The starting design was a 65-residue helical minibinder, set against the bacterial DNA repair protein RadC with its first two helices forming the interface.

The target sequence: MQLEKIIEITRIKQEIKEVEETYKDILPERIKGSTDALDFAQALIGDDDREVFLVMCLNIKNEITVVHRCHIGALGASIVHPREVFKSAIMSNAHSIIVAHNHPSGNCQHSPEDVKVSERLIKVGEILNIEVLDSLIVSHQDAVSLKELRVI

The starting binder: SKHVRQLVRFARRLHARLIRTIRYGGGSREALEEIRYVRRKLRALLARLRELDIDAWRRFMEAAQ

Modelled complex:
């Protein structure tokens, strides 16, 4: 392969955009426990008809400062790449993250693969010193925390 | 609309959370603070829902009696 172009990164700039009205209405003051995160995630992505993988970046006060939708559509949770998940966390200087995905079927039963993905992200978070506090599964009917279920 | 459906879903969760905290919170300081927070959040959310879709607001209020 012959290189014809090279990318030099000279500046990384964040652009502040007006958020969806939904975020303004459903964003908790802070995450005090799993219920706060579950309520938010279910409201945001629980009734999506496509699988969405969500990253919630938290500051040291446990306030959600960034919401990042990593995957939308046909890609399953098994194709979730840590570099894409942590991209927003690194760029926003997140203290910690909570991840979530929806099951369009309505069934929030975790799979072995859901657990495996979550464990991989936890290990990467340990290396990056950006703790993965929880992994959530939401649907239009229900919401579960894998940490509360003690499967991670 | 998607926004309205999201608000209704969130309102249902807040209402259920409020009921659980009142019923099982034991009157503790933490439970009372939680009740105040959830009531404030739910009131704001329902005002927003009424503004966006008064029929959805009515259905929620009737169901939440």
């Amino acid at each position: 392969m012959q290189l014809e172009k090279i990318i030099e990164i000279t500046r990384i700039k964040q652009e502040i955009k007006e958020v969806e009205e939904t975020y303004k209405d459903i964003l908790p003051e802070r995450i005090k426990g799993s219920t706060d995160a579950l309520d938010f995630a279910q409201a945001l992505i629980g009734d999506d008809d496509r699988e969405v993988f969500l990253v919630m970046c938290l500051n040291i006060k446990n306030e959600i400062t960034v919401v990042h939708r990593c995957h939308i559509g046909a890609l399953g949770a098994s194709i979730v790449h840590p570099r894409e998940v942590f991209k927003s966390a690194i760029m926003s200087n997140a203290h910690s993250i909570i991840v979530a995905h929806n099951h369009p079927s309505g069934n929030c039963q975790h799979s072995p693969e859901d657990v495996k993905v979550s464990e991989r992200l936890i290990k990467v978070g340990e290396i990056l010193n950006i703790e993965v506090l929880d992994s959530l599964i939401v649907s239009h009917q229900d919401a579960v925390s894998l940490k509360e279920l003690r499967v991670i | 609309s998607k926004h309205v459906r999201q608000l209704v879903r969130f309102a249902r969760r807040l209402h259920a959370r409020l009921i659980r905290t009142i019923r099982y919170g034991g009157g503790s300081r933490e439970a009372l603070e939680e009740i105040r927070y959830v009531r404030r959040k739910l009131r704001a959310l329902l005002a927003r829902l009424r503004e966006l879709d008064i029929d959805a607001w009515r259905r929620f209020m009737e169901a939440a009696q």

Every structure and outcome here was computed by predicting and comparing complexes, and none was measured.

The binder presented a basic face to an acidic surface. Along helix 1, its R5 and R9 paired with the target's D47, while its R13 and R17 reached the patch around the target's D39. Helix 2 ran beside the target's E21 and D25 and the loop from L27 to K32.

Round 1 made two replacements in the binder, Q to R at position 6 and K to R at position 41. Q6 had hydrogen-bonded to the target's T22 and L44 backbone, and K41 to the target's L27 backbone. The result was likely a better binder than the start, and became the running best. R41 kept its backbone bond, while R6 lay against the target's T22 and A43, without glutamine's hydrogen bonds and near the like-charged R69. These contacts did not explain the gain.

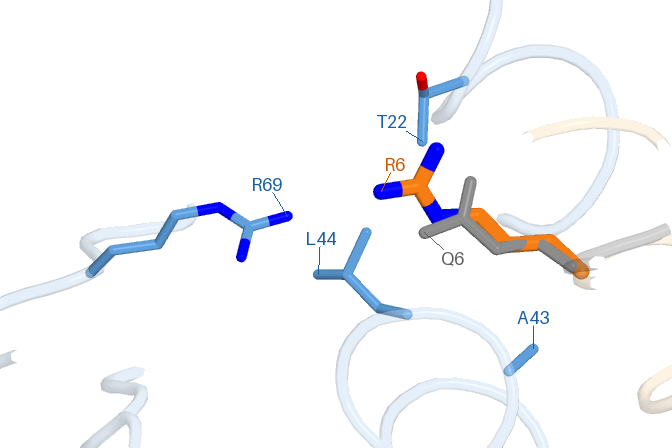
Q to R at position 6, with the old side chain in gray, the new one in orange, and target residues T22, A43, L44 and R69 in blue. Here and below, any dashes link polar atoms that lie close in one sampled model; the text goes by what most predictions agree on, which may be fewer bonds.

Round 2 changed R to V at position 6, L to V at position 7 and F to Y at position 10. On the target, R6 had touched T22 and A43, L7 had touched D25, and F10 had covered I26, D39 and A43. This set was predicted to outperform the running best and was carried forward. Those contacts survived, V6 also reached the target's I26, and Y10 added a hydrogen bond to the I26 backbone and contact with F40. A compact nonpolar side chain and a well-placed hydroxyl may both have helped, though neither was tested alone.

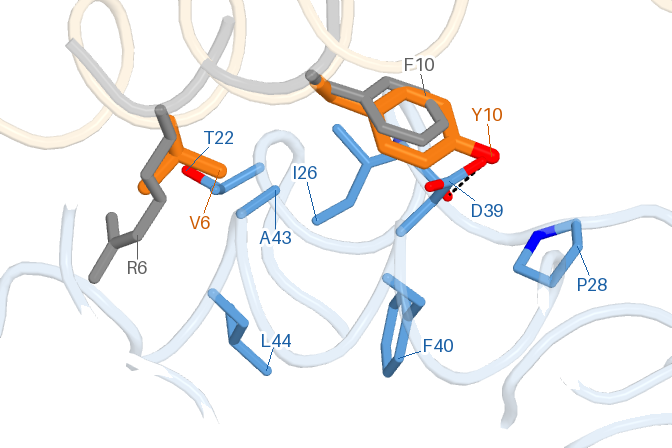
F to Y at position 10 and R to V at position 6, among target residues T22, I26, D39, F40 and A43.

Round 3 tried R to P at position 48, where the helix 2 arginine had formed salt bridges with the target's E21 and D25. The variant was expected to bind far less tightly than the running best. P48 had no lasting contact with the target. Losing the charge pairs probably hurt, and proline, which lacks a backbone hydrogen bond donor, may also have disturbed the helix.

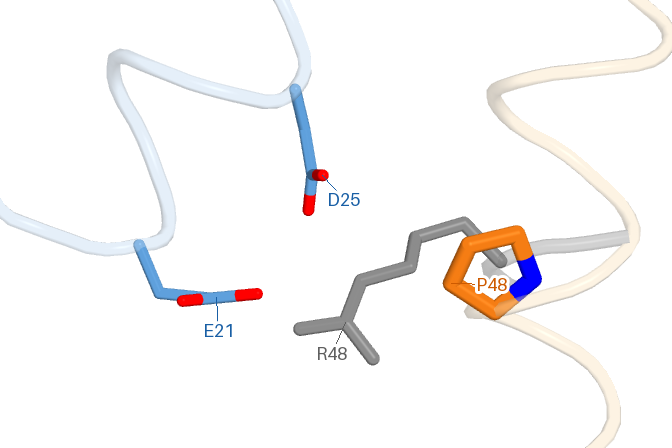
R to P at position 48, beside target residues E21 and D25.

Round 4 combined R to L at position 17 with R to E at position 48. R17 had touched the target's T35 and paired with D36 and D39, as R48 had with E21 and D25. Modeling suggested a large loss of affinity, and the binder could not be placed reliably. Plausibly, one acidic patch had lost its partner while the other faced a repelling charge.

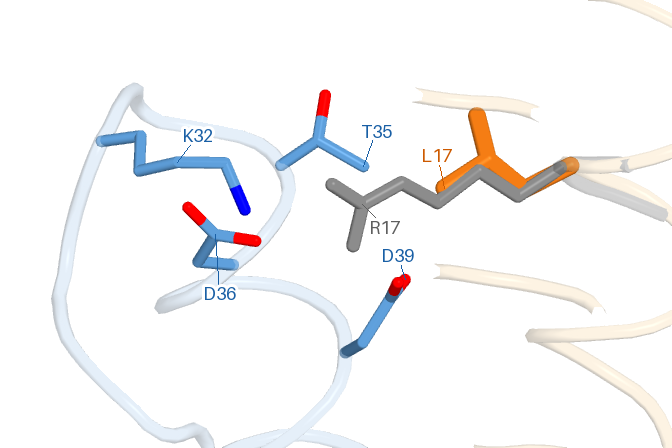
R to L at position 17, overlaid on the earlier design's pose, with target residues K32, T35, D36 and D39.

Round 5 introduced R to F at position 13 and L to Y at position 45. R13 had paired with the target's D39 and touched Q42, and L45 had rested on the target's D25. Much weaker binding than the running best was predicted, with no dependable arrangement of the complex. A missing salt bridge or added bulk could have been responsible.

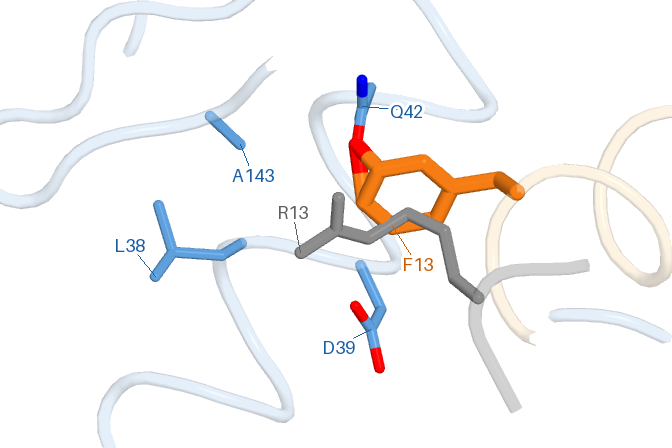
R to F at position 13, near target residues L38, D39 and Q42.

Round 6 changed Y to K at position 37, where the helix 2 tyrosine had leaned on E29 in the target's loop. This was likely a far poorer binder than the running best. K37 sat near the target's K32, and the binder's R40 lost a salt bridge to E29. Removing tyrosine probably loosened the hold on the loop, with repulsion between the lysines adding to the cost.

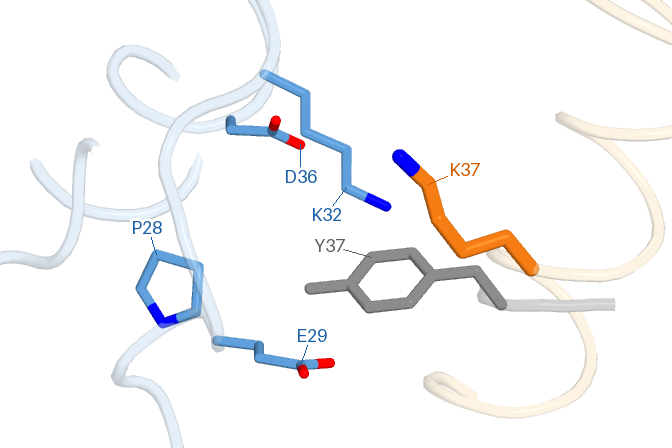
Y to K at position 37, with target residues P28, E29, K32 and D36.

Round 7 brought H to R at position 3, V to Q at position 6 and M to R at position 61. H3 had contacted the target's E21, T22 and D25, and V6 its T22, I26 and A43; M61, on helix 3, had no consistent target partner. The set was predicted to fall far short of the running best. R3 made salt bridges with E21 and D25, and Q6 regained its hydrogen bonds, but the binder's Y10 lost its bond to the I26 backbone and its contact with F40. R61 stayed unengaged. The new polar contacts may not have repaid the disturbance around Y10.

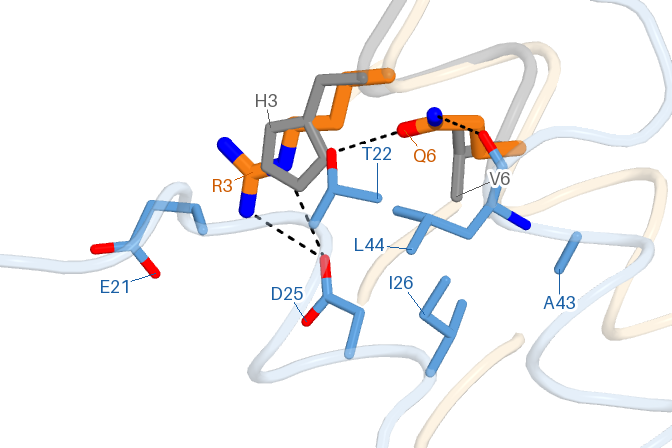
V to Q at position 6 and H to R at position 3, with target residues E21, T22, D25, I26 and A43.

Round 8 tested Y to F at position 37, taking only the hydroxyl from the ring that lay on the target's E29. The variant was expected to bind much less tightly. F37 merely grazed the target's E29 and K32, the binder's R40 again lost its bridge, and its Y10 slipped off the target's F40. The hydroxyl apparently helped seat the ring against the loop.

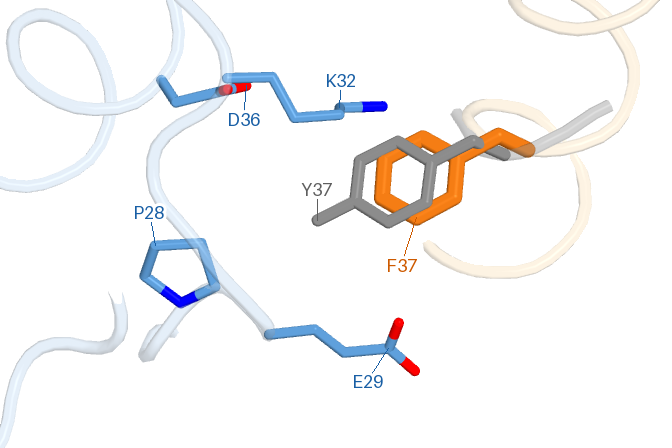
Y to F at position 37, with target residues P28, E29, K32 and D36.

Round 9 changed R to L at position 13, R to P at position 17 and R to M at position 48. Between them, these arginines had paired with the target's E21, D25, D36 and D39. In the modeling, affinity dropped steeply and no trustworthy pose emerged. Stripping so much complementary charge was a likely cause, perhaps compounded by a proline in helix 1.

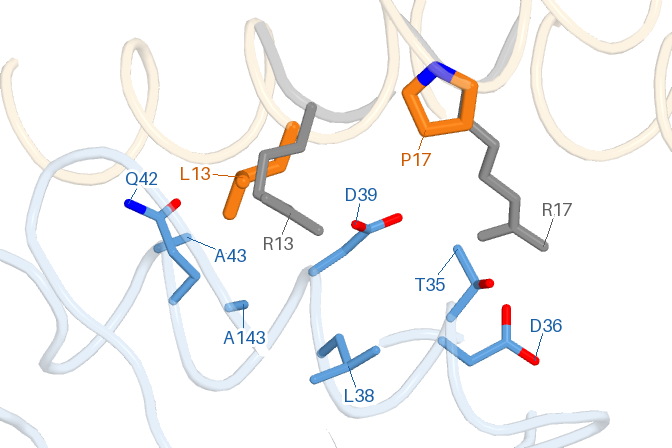
R to L at position 13 and R to P at position 17, overlaid on the earlier design's pose, with target residues T35, D36, D39 and Q42.

Round 10 paired Y to S at position 10 with Y to F at position 37. Y10 had spanned the target's I26, D39, F40 and A43, and Y37 had met its E29. The prediction was for far weaker binding. S10 reached only I26, F37 shifted to the target's K32, and the binder's R40 and R41 lost their bonds to the loop. Serine was probably too small to stand in for the ring, although the position 37 replacement had already been costly alone.

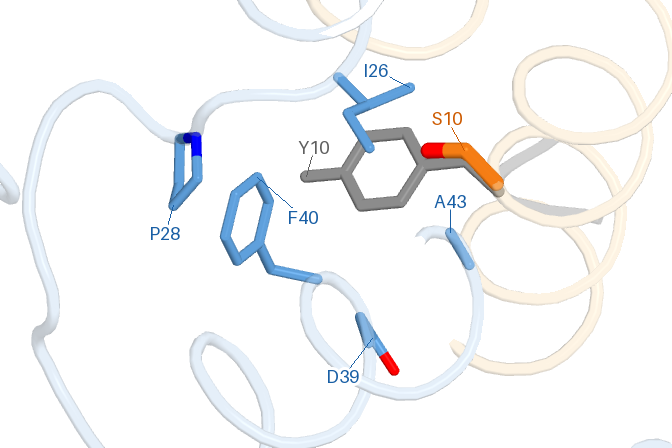
Y to S at position 10, among target residues I26, D39, F40 and A43.

Round 11 made R to E at position 5 and Y to E at position 10. R5 had paired with the target's D47, and Y10 had bonded to its I26 backbone while lying against D39. This was likely a much poorer binder, and its placement was too uncertain to read contacts from. Both glutamates would presumably have faced acidic neighbors.

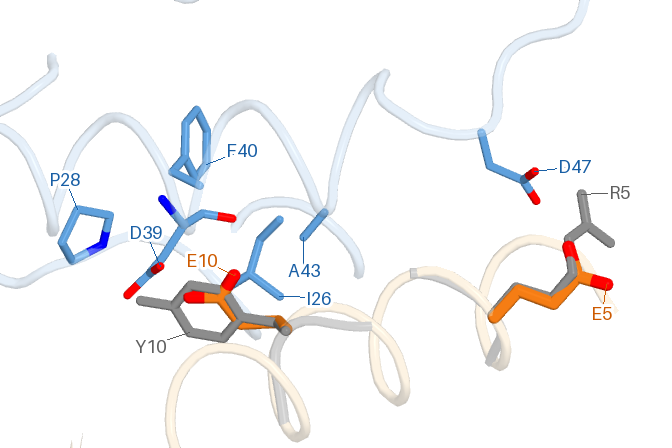
Y to E at position 10 and R to E at position 5, overlaid on the earlier design's pose, with target residues I26, D39, A43 and D47.

Round 12 changed L to F at position 45 and L to G at position 52, both on helix 2. L45 had rested on the target's D25, which L52 only brushed. The pair was predicted to underperform the running best by a wide margin, with no clear binding geometry. The larger ring may have crowded the interface, or flexible glycine may have weakened the helix.

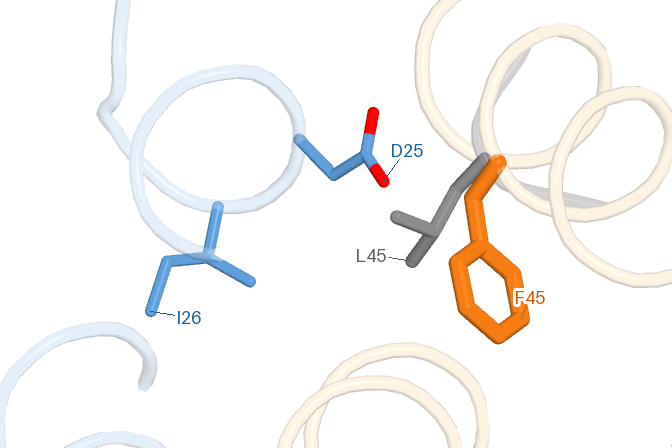
L to F at position 45, beside target residues D25 and I26.

Round 13 tried L to T at position 45, replacing that same leucine on the target's D25. The variant was expected to bind more tightly than the running best, and took its place. T45 scarcely reached D25. Elsewhere, the binder's R17 was no longer close to the target's K32, and its Y10 lost contact with the target's F40. A smaller, more polar side chain may have suited the neighboring aspartate, though no new bond accounted for the gain.

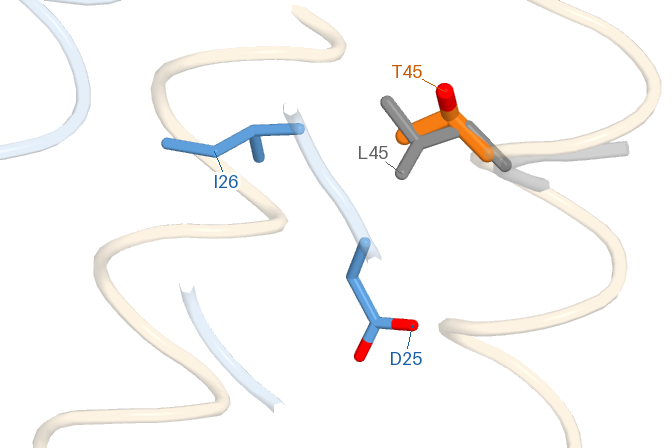
L to T at position 45, beside target residues D25 and I26.

Round 14 made R to P at position 13, where arginine had contacted the target's D39 and Q42. Modeling suggested that the binder lost much of its affinity. P13 still touched D39 but could not form a salt bridge, and the binder's R17 lost its own bridge to that residue. Lost charge pairing and a strained helix probably both contributed.

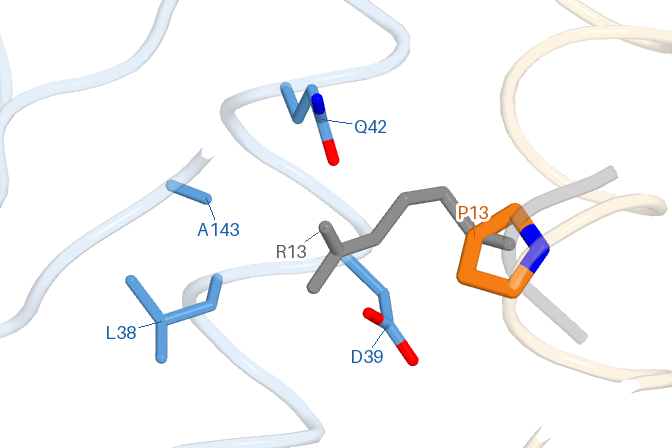
R to P at position 13, near target residues L38, D39 and Q42.

Round 15 repeated Y to F at position 37, now with T45 in the binder and the tyrosine still on the target's E29. Weaker binding than the running best was predicted. F37 settled against the target's K32, and the bridge from the binder's R40 to E29 disappeared, again suggesting a positioning role for the hydroxyl.

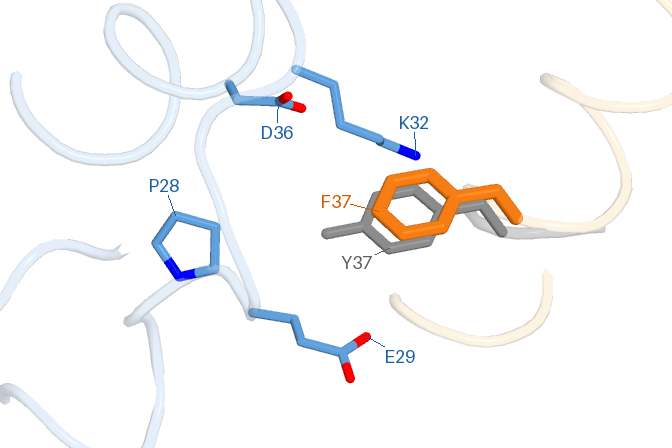
Y to F at position 37, shown with target residues P28, E29, K32 and D36.

Round 16 combined R to L at position 13, L to K at position 14 and Y to L at position 37. R13 had paired with the target's D39, which L14 only skimmed, and Y37 had lain on its E29. The result was likely a far poorer binder. On the target, L13 touched D39, Q42 and A43, K14 bridged to D36 and D39, and L37 hardly reached K32. The new salt bridges apparently could not make up for the missing arginine and tyrosine.

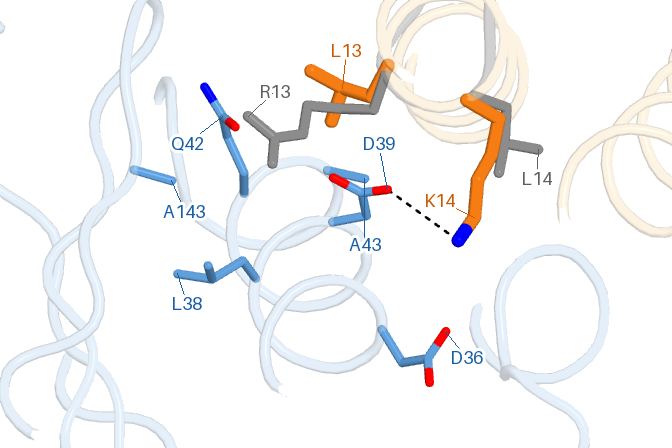
R to L at position 13 and L to K at position 14, with target residues D36, D39, Q42 and A43.

The best design overall was the one from round 13, predicted to bind far better than the start. It carried V6, V7, Y10, R41 and T45.

Its sequence: SKHVRVVVRYARRLHARLIRTIRYGGGSREALEEIRYVRRRLRATLARLRELDIDAWRRFMEAAQ

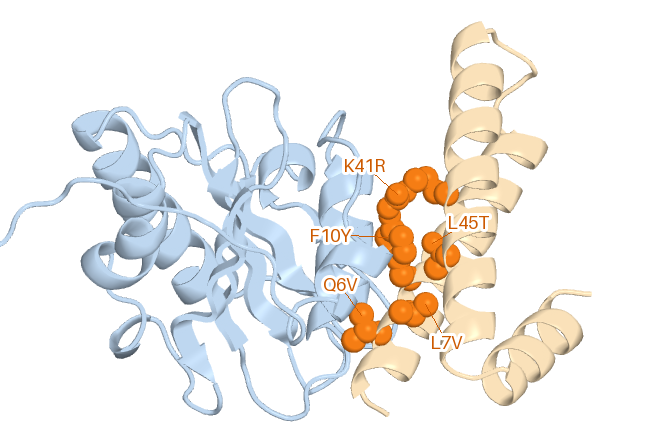
The whole final complex, with the target in pale blue, the binder in pale orange, and side chains that differ from the start as orange spheres.

Against this target, the predictions favored positive charges around a compact, largely nonpolar center. The binder's arginines at 9, 13, 17, 40 and 48 met the target's acidic side chains, while H3 and R41 hydrogen-bonded to the target's D25 and L27 backbone, respectively. At the center, valines at 6 and 7 and tyrosine at 10 were favored as a group, around the target's D25, I26 and A43. Binder position 37 did best with tyrosine, hydroxyl included, and position 45 with small, polar threonine. The predictions argued against removing the arginines at 13, 17 or 48, putting proline in the interface helices, or facing this acidic surface with glutamate. Aromatic rings at 45 also fared poorly, though they were only tried alongside other replacements.